Scientist: The target is a DUF1934 family protein from a Bacilli bacterium, possibly just one domain of it: MSLSIEIKFKMIISHDTQKMEIDFIETGSKYHKNNKTYLKFKEPIIDTNEYNDLTLICSNDAITIIRNGKMRMHQHFYLHEFTTGYYTNEYITTEIKTYTNEYQFTNDFLYLDYDLYIEENKIGRYQMEVRIKGVDYEQGIPITSED

The starting antibody Fv, numbered sequentially along each chain, is: VH: EVQLVQSGPELKKPGASVKVSCKASGYNVRGDYLNWVRQAPGQGLEWMGWIDMGDGDTTYADDFKGRFVFSLDTSVSTAYLQISSLKAEDTAVYYCERAYGIDNWGQGTLVTVSS VL: DIQVTQSPSSLSASVGDRVTITCITSTDISSWLNWYQQKPGKVPKLLISGATFLQPGVPSRFSGSGSGTDFTLTISSLQPEDVATYYCLQENPEGGTFGQGTKVEIK

Computed backbone of the complex, before any changes:
Amino acid sequence: MSLSIEIKFKMIISHDTQKMEIDFIETGSKYHKNNKTYLKFKEPIIDTNEYNDLTLICSNDAITIIRNGKMRMHQHFYLHEFTTGYYTNEYITTEIKTYTNEYQFTNDFLYLDYDLYIEENKIGRYQMEVRIKGVDYEQGIPITSED
Amino acid sequence: EVQLVQSGPELKKPGASVKVSCKASGYNVRGDYLNWVRQAPGQGLEWMGWIDMGDGDTTYADDFKGRFVFSLDTSVSTAYLQISSLKAEDTAVYYCERAYGIDNWGQGTLVTVSS
Amino acid sequence: DIQVTQSPSSLSASVGDRVTITCITSTDISSWLNWYQQKPGKVPKLLISGATFLQPGVPSRFSGSGSGTDFTLTISSLQPEDVATYYCLQENPEGGTFGQGTKVEIK
């Protein structure tokens, strides 16, 4: 059983001396299954009325991010490791590589800091922050997953 | 280069057990999800469940909770499907395939259960 | 488990015809739906991922559309090599579900 949530998302992207900041607030869903927490929400695409669909699969020391929309992306993150994922759009599929500098996950907060590489070239450093707030209660009793 | 290689066909009697393997190679399996899919003769595809190739975490479809057990040996990047108390209705081809829209399938393993 | 209703169960059409196959899910799955083609005796082949994303090497006469609960696979001009059974698969964290399949034949 999923719980409706509010997501406050922030990403700082650093490339050389340039920084870009992306932030948004959206509603989504959260549920816990086995020892993992699943966060599902929409990511707005800048200058359009379109969205990517995101699924974040979070455990103590690992996170997987799956993005589907104008492109598809699979990213796997293990703390202090290089990992391989992929990016696909209508023209190409390419391998991407990430090194995870920091990962923190609690019930209401997720932080992920990683370096992104394509073909051995560092593309940038990404610092992602997700704050999570539950928004649905039934009659003053918190909604729990699984029941 | 990416390959999922499954174990060979099995002929079993009702009440026996079988263990099908699916060895992944040509990519880093950690964090990848692997589906198990059943197809009985002349029938459609059935999603049985999946396993996380990194930590062995499993999810089963409702109809496959019980006699069907997925497992993982990370040292050889191999997933397993074990079926206990085999019934004639378990006769099928069993596939492994990569989840979330990645087009890599094992070749299938025919399990035949007959008295 | 999320229910998936795929229709029609079979169809017969002429070469060059436009063919549509639909999958309707019991709950909103956003765009987490794939389409597969399976020819007799072969393993399934992924045609479209994420509802709309045509896979490399798949002919451009195939297209996918839909989001939420209603999804369509379209073959704009049916060819003899398209004789196969087609399946959708929804992939949500609760688990996946295949549609029942659609056999496509040439008249």
């Amino acid at each position: 059983m999923s719980l409706s949530i509010e997501i406050k998302f922030k990403m700082i992207i650093s490339h050389d001396t340039q920084k870009m900041e992306i932030d948004f607030i959206e509603t989504g869903s959260k549920y816990h299954k086995n020892n993992k927490t699943y966060l599902k929400f929409k990511e707005p695409i800048i200058d359009t009325n379109e969205y990517n669909d995101l699924t974040l699969i979070c455990s103590n020391d690992a996170i997987t991010i799956i993005r589907n929309g104008k492109m598809r992306m699979h990213q796997h993150f293990y703390l202090h490791e290089f990992t391989t994922g992929y990016y696909t759009n209508e023209y190409i599929t390419t391998e991407i590589k990430t090194y995870t500098n920091e990962y923190q996950f609690t019930n209401d907060f997720l932080y992920l800091d990683y370096d992104l590489y394509i073909e051995e070239n560092k593309i940038g450093r990404y610092q992602m922050e997700v704050r999570i707030k539950g928004v649905d209660y039934e009659q003053g009793i918190p909604i729990t997953s699984e029941d | 280069e990416v390959q999922l290689v499954q174990s060979g066909p099995e002929l079993k009697k009702p009440g026996a057990s079988v263990k099908v393997s699916c060895k992944a190679s040509g990519y880093n399996v950690r964090g990848d999800y692997l589906n198990w899919v059943r197809q009985a003769p002349g029938q459609g595809l059935e999603w049985m469940g999946w396993i996380d190739m990194g930590d062995g975490d499993t999810t089963y479809a409702d109809d496959f909770k019980g006699r069907f057990v997925f497992s993982l040996d990370t040292s050889v990047s191999t997933a397993y499907l074990q079926i206990s108390s085999l019934k004639a209705e378990d006769t099928a081809v069993y596939y492994c395939e990569r989840a979330y829209g990645i087009d890599n399938w094992g070749q299938g393993t025919l399990v035949t259960v007959s008295s | 488990d999320i229910q998936v209703t795929q229709s029609p169960s079979s169809l017969s059409a002429s070469v060059g015809d436009r063919v549509t196959i639909t999958c309707i899910t019991s709950t909103d799955i956003s765009s987490w739906l794939n389409w597969y083609q399976q020819k007799p005796g072969k393993v399934p082949k992924l045609l479209i991922s994420g509802a709309t994303f045509l896979q490399p090497g798949v002919p451009s006469r195939f297209s996918g559309s839909g989001s939420g609960t209603d999804f369509t696979l379209t073959i704009s001009s049916l060819q003899p090599e398209d004789v196969a059974t087609y399946y959708c698969l929804q992939e949500n964290p609760e688990g996946g579900t295949f549609g029942q399949g659609t056999k496509v034949e040439i008249k």

How does it sit?

Colleague: Every structure and outcome here is a computational prediction, not an experimental measurement. I label antibody residues heavy or light; the rest are the target's. The Fv lies mostly across strands. Heavy Asp52 and Asp55 form salt bridges with Lys36, heavy Arg30 pairs with Glu81, and heavy Tyr100 and light Trp32 both rest against Ile66.

Scientist: The first round changes light serine 31 to threonine and light asparagine 34 to aspartate. The serine hydrogen-bonds to Asp53; the asparagine has no lasting contact.

Colleague: The pair scores above the start and becomes the running best. Light Thr31 bonds to Asn68, and light Asp34 forms a salt bridge with Arg72. That charge pairing plausibly helps, though neither substitution is tested alone.

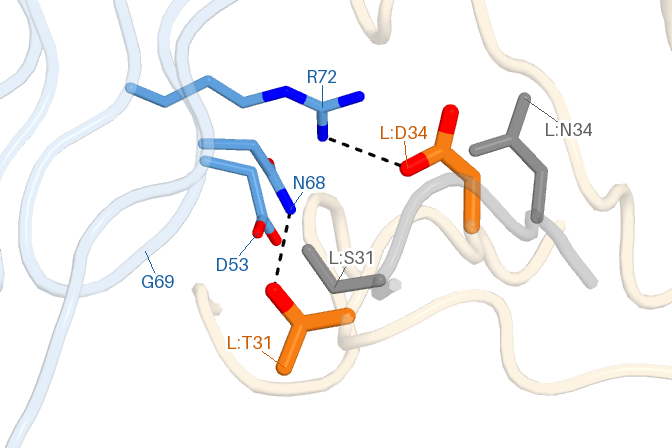
Light serine 31 to threonine and asparagine 34 to aspartate near Asp53, Asn68 and Arg72, with old side chains gray, new ones orange and target residues blue. Only one of the repeated predictions is pictured each time, with dashes for its possible hydrogen bonds; the description keeps to bonds found in a majority of the models.

Scientist: What about heavy aspartate 52 to asparagine, at Lys36, with light serine 49 to glycine, a framework position grazing Arg72?

Colleague: That scores below the running best. Heavy Asn52 only brushes Lys36 and Tyr78, while the glycine still grazes Arg72. A neutral amide cannot keep the salt bridge, which is the likely cost.

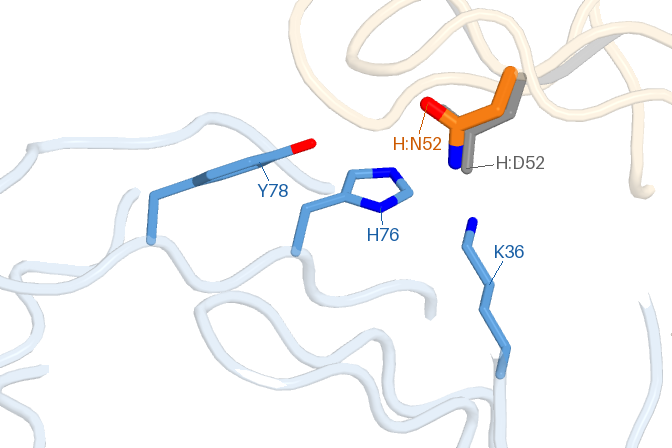
Heavy aspartate 52 to asparagine, with Lys36, His76 and Tyr78.

Scientist: Next come heavy tyrosine 100 to phenylalanine and light threonine 31 to serine. The tyrosine lies against Ile66 and His74, and the threonine bonds to Asn68.

Colleague: They score about level, so neither is kept. Both replacements preserve those contacts, suggesting that the tyrosine's hydroxyl and the threonine's methyl matter little here.

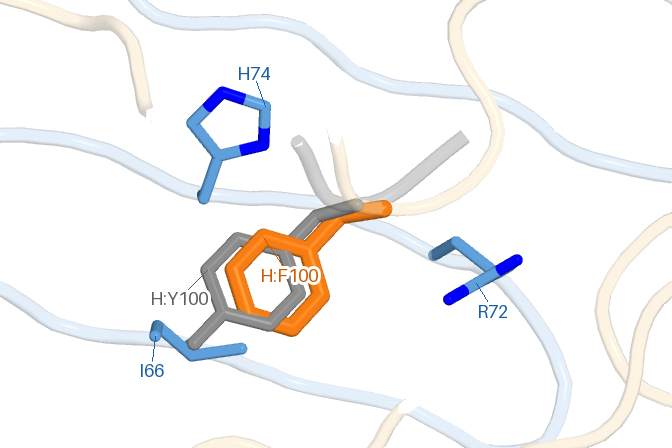
Heavy tyrosine 100 to phenylalanine, with Ile66, Arg72 and His74.

Scientist: And heavy glycine 31 to leucine with light phenylalanine 53 to leucine? The glycine's backbone bonds to His74; the ring touches Lys70.

Colleague: This design falls far below the running best. Heavy Leu31 meets His76, Thr83 and Thr84, its backbone bond moving to His76, and light Leu53 meets Met71 and Asn89. Heavy CDR-H1 may need glycine's flexibility, but the contacts don't explain the drop.

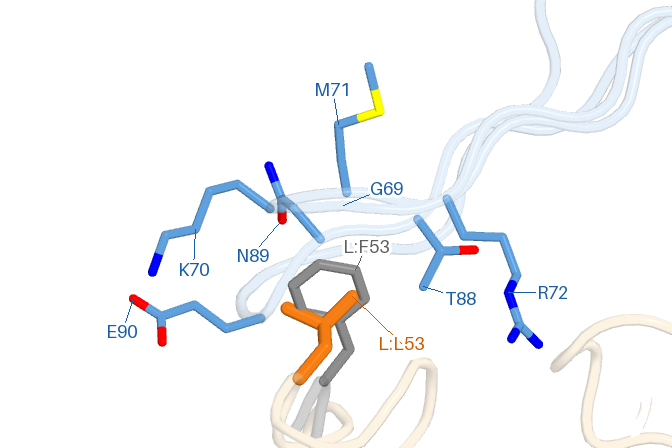
Light phenylalanine 53 to leucine, with Lys70, Met71 and Asn89.

Scientist: Take heavy arginine 30 to phenylalanine and heavy tyrosine 100 to alanine. The arginine touches Tyr78, pairs with Glu81 and bonds through its backbone to His76. The tyrosine covers Ile66 and His74.

Colleague: Together they score far below. Heavy Phe30 lies against His76, Tyr78 and Thr83 without the salt bridge, and heavy Ala100 reaches only His74. Uncovering hydrophobic Ile66 could be costly, as could losing the charge.

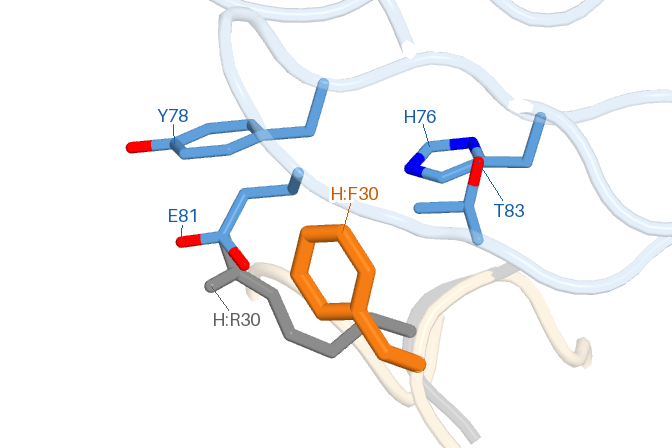
Heavy arginine 30 to phenylalanine, with His76, Tyr78, Glu81 and Thr83.

Scientist: How about heavy aspartate 55 to tyrosine and light serine 30 to isoleucine? They currently bond to Lys36 and Asp53, respectively.

Colleague: The result is far below the running best. The tyrosine sits against His76 and Tyr78, the isoleucine against Asp53, and heavy CDR-H2 loses its hydrogen bonds to Asn34. Added bulk seems a poor trade for matched polar partners.

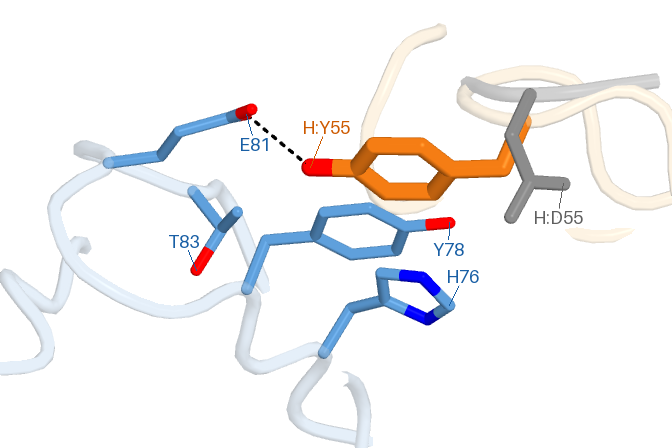
Heavy aspartate 55 to tyrosine near His76 and Tyr78, with the old binder overlaid on the new pose.

Scientist: Now heavy isoleucine 102 to proline, against Tyr86, and light phenylalanine 53 to proline, against Lys70.

Colleague: These score above the running best, and both carry forward. Each keeps its partner, and heavy Pro102 adds Thr93. Elsewhere, heavy Gly31 bonds to His76 and Tyr78 instead of His74. Proline restricts the backbone, so either may hold its loop in a useful shape.

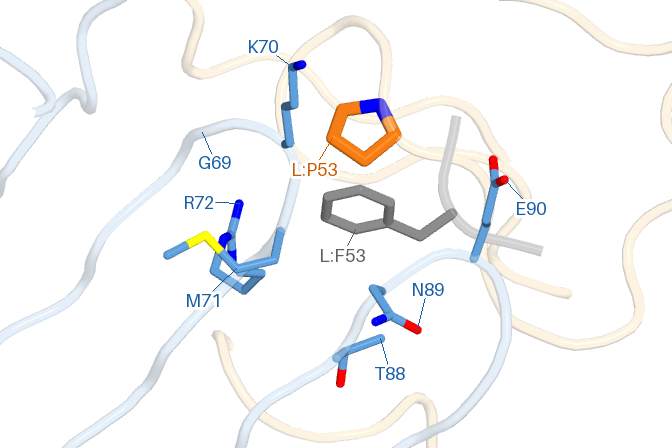
Light phenylalanine 53 to proline, with Lys70, Met71 and Arg72.

Scientist: Consider heavy arginine 30 to methionine and light tryptophan 32 to histidine. The arginine engages Tyr78 and Glu81; the tryptophan spans Asp53, Leu54, Thr55, Ile66 and Asn68.

Colleague: That lands far below. Methionine keeps only Tyr78, while histidine bonds to Thr55 and touches Ile66. The smaller ring covers much less of the strands, a likely cost, though the Glu81 bridge goes too.

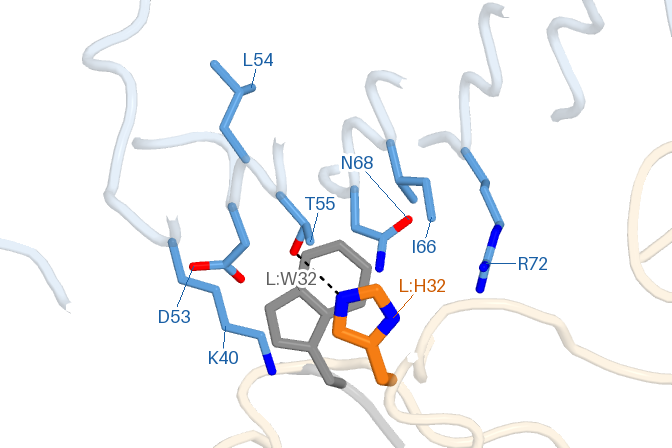
Light tryptophan 32 to histidine, with Asp53, Leu54, Thr55, Ile66 and Asn68.

Scientist: And heavy arginine 30 to leucine, at Tyr78 and Glu81, with heavy glycine 101 to phenylalanine, where the glycine just brushes His74?

Colleague: This round scores far below the running best. Leucine touches the same partners without a charge. Phenylalanine reaches His76, Thr84, Gly85 and Tyr86, but heavy-chain hydrogen bonds to Tyr78, Lys36 and Asn34 disappear. Perhaps fitting the ring shifts the neighboring loops.

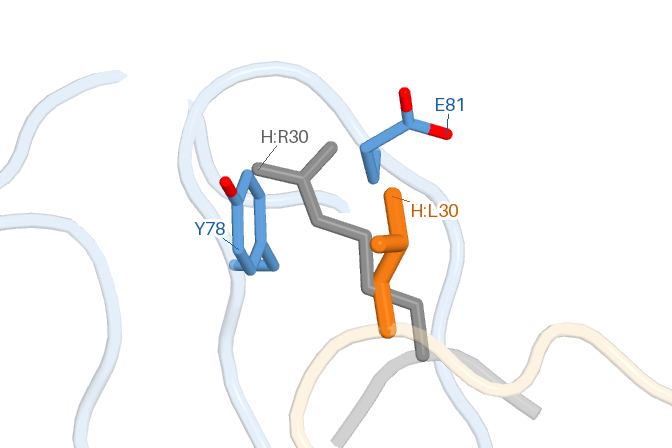
Heavy arginine 30 to leucine near Tyr78 and Glu81, with the old binder overlaid on the new pose.

Scientist: Then heavy tyrosine 100 to tryptophan, over Ile66 and His74, with light proline 56 to valine, against Thr88, Glu90, Tyr91 and Ile92?

Colleague: They score about even and aren't retained. Tryptophan covers Ile57 and Ile66 and bonds through its backbone to Arg72; valine keeps Tyr91 and Ile92. A larger ring apparently fits, although gains and losses may cancel.

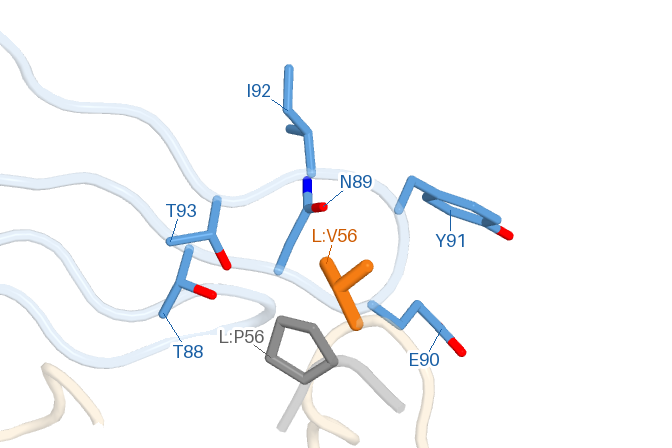
Light proline 56 to valine, with Thr88, Glu90, Tyr91 and Ile92.

Scientist: What of heavy tyrosine 100 to phenylalanine with light glutamate 94 to proline? The tyrosine touches Ile66 and His74, the glutamate Tyr31.

Colleague: This scores above the running best and replaces it. Heavy Phe100 keeps its partners and adds a backbone bond to Arg72. Light Pro94 nestles against Tyr31 and Tyr38, and light Pro93 gains a backbone bond to Lys40. Proline suits aromatic faces and, since the phenylalanine came in a level pair earlier, is the likelier contributor.

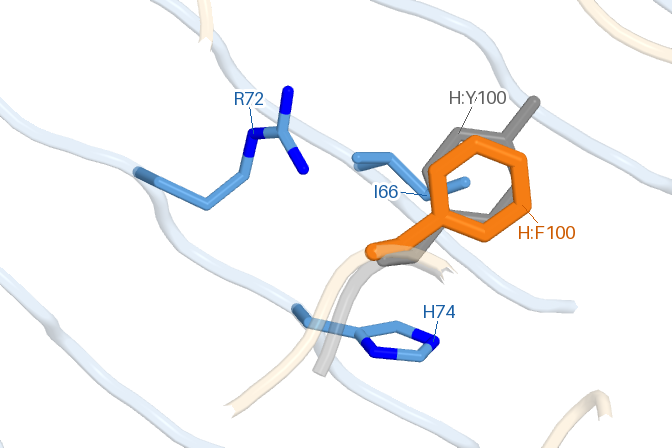
Heavy tyrosine 100 to phenylalanine, with Ile66, Arg72 and His74.

Scientist: Next are heavy asparagine 28 to tyrosine and light glutamine 55 to methionine. The asparagine grazes Phe82 and Thr84, the glutamine Thr88 and Glu90.

Colleague: The score hardly moves, and both are dropped. Tyrosine meets Thr83 and Thr84, and methionine Thr88, but heavy Arg98 stops leaning on Tyr86 and heavy Pro102 leaves Thr93. Those changes may offset each other.

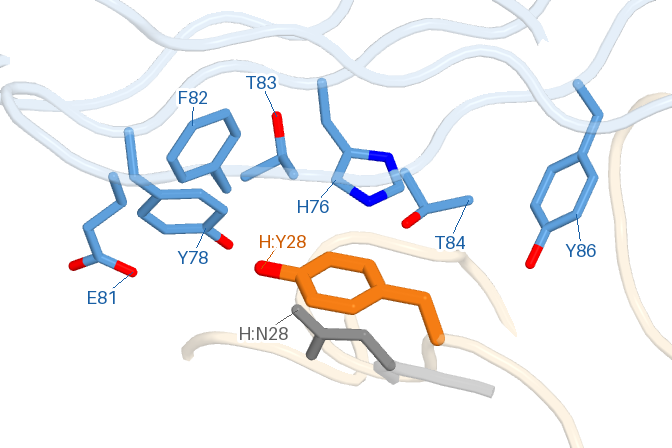
Heavy asparagine 28 to tyrosine, with Phe82, Thr83 and Thr84.

Scientist: And heavy tyrosine 33 to threonine with light serine 30 to alanine? The tyrosine bonds to Lys36 and touches Ile57 and Thr64; the serine bonds to Lys42 and Asp53.

Colleague: They score roughly level, so the running best stands. Threonine makes no lasting contact, and alanine merely touches Asp53. Heavy Asp57 gains a salt bridge with Lys36, which may compensate.

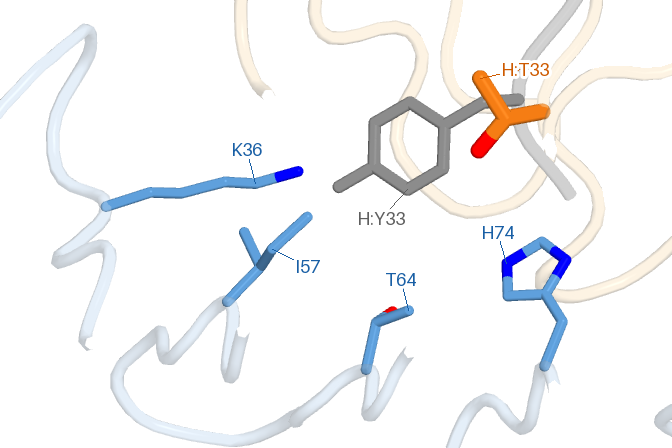
Heavy tyrosine 33 to threonine, with Lys36, Ile57 and Thr64.

Scientist: How about heavy arginine 30 to isoleucine, at Tyr78 and Glu81, plus heavy threonine 58 to aspartate, whose backbone now bonds to Lys33?

Colleague: Again about level, and not kept. Isoleucine only skims His76, and aspartate skims Lys33 and Asn34. So the Glu81 bridge looks dispensable here, and the earlier drops with this arginine replaced may owe more to the accompanying substitutions.

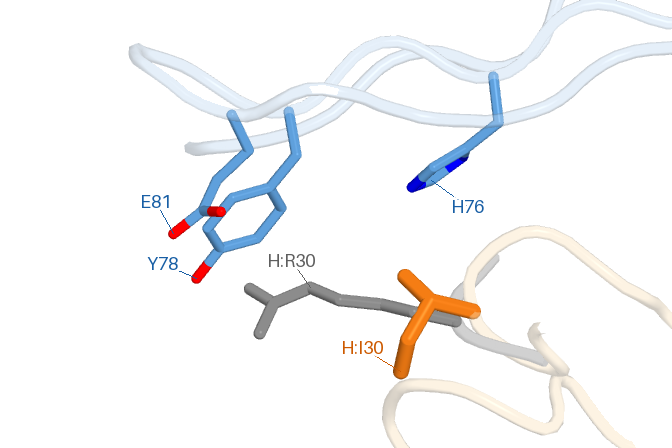
Heavy arginine 30 to isoleucine, with His76, Tyr78 and Glu81.

Scientist: Take light threonine 31 to serine and light proline 94 to glutamate. The threonine bonds to Asp53 and Asn68; the proline touches Tyr31 and Tyr38.

Colleague: The pair scores far below the running best. Serine keeps both partners. Glutamate bonds to Tyr31 and forms a salt bridge with Lys40 but leaves Tyr38, and light Trp32 loses Leu54 and Thr55. Serine was tolerated earlier, so losing the proline is the likelier cause.

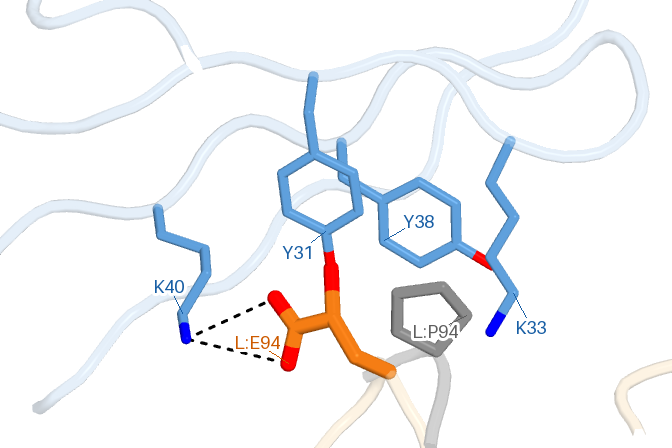
Light proline 94 to glutamate, with Tyr31, Tyr38 and Lys40.

Scientist: What about heavy aspartate 55 to phenylalanine and light proline 93 to tyrosine? The aspartate pairs with Lys36; the proline touches Tyr38 and Thr55, its backbone bonding to Lys40.

Colleague: That comes in below. Phenylalanine meets Ala62 and Tyr78, while tyrosine trades Thr55 for Ile66. Heavy Asp57 picks up a bridge to Lys36, but heavy Tyr33 loses Ile57 and Thr64. The added rings may disturb the fit.

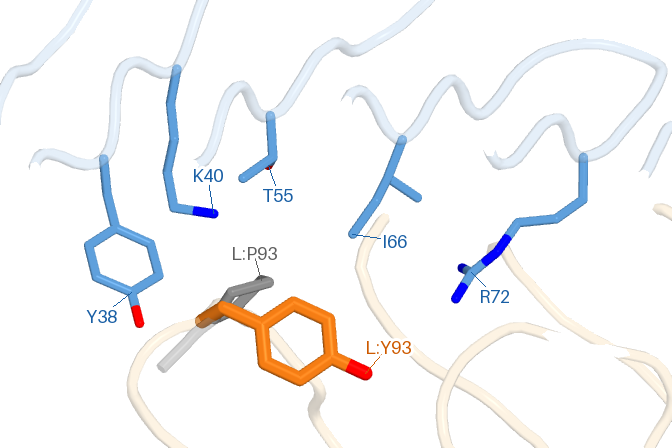
Light proline 93 to tyrosine, with Tyr38, Lys40, Thr55 and Ile66.

Scientist: Which design is best overall?

Colleague: The one carrying heavy Phe100 and Pro102 with light Thr31, Asp34, Pro53 and Pro94. It scores far above the start, with a confidently predicted interface: VH: EVQLVQSGPELKKPGASVKVSCKASGYNVRGDYLNWVRQAPGQGLEWMGWIDMGDGDTTYADDFKGRFVFSLDTSVSTAYLQISSLKAEDTAVYYCERAFGPDNWGQGTLVTVSS VL: DIQVTQSPSSLSASVGDRVTITCITSTDISTWLDWYQQKPGKVPKLLISGATPLQPGVPSRFSGSGSGTDFTLTISSLQPEDVATYYCLQENPPGGTFGQGTKVEIK

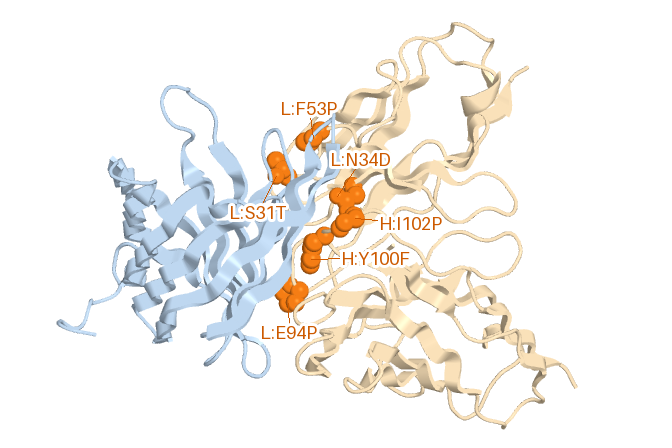
The final complex, target pale blue and binder pale orange, with side chains that differ from the start as orange spheres.

Scientist: So what does this target want?

Colleague: The predictions favor acids facing its basic residues: heavy Asp52 and Asp55 at Lys36, light Asp34 and Glu91 at Arg72. They favor aromatic cover over Ile66, from light Trp32 and a ring at heavy 100. Proline suits light 94, against Tyr31 and Tyr38, and the prolines at heavy 102 and light 53 are favored as a pair. Heavy Arg30 and Tyr33 seem more negotiable.

With the caution that every substitution came paired, the predictions argue against removing the acids at Lys36, shrinking the rings over Ile66, replacing light Pro93 or Pro94, or putting bulk at heavy Gly31 or Gly101.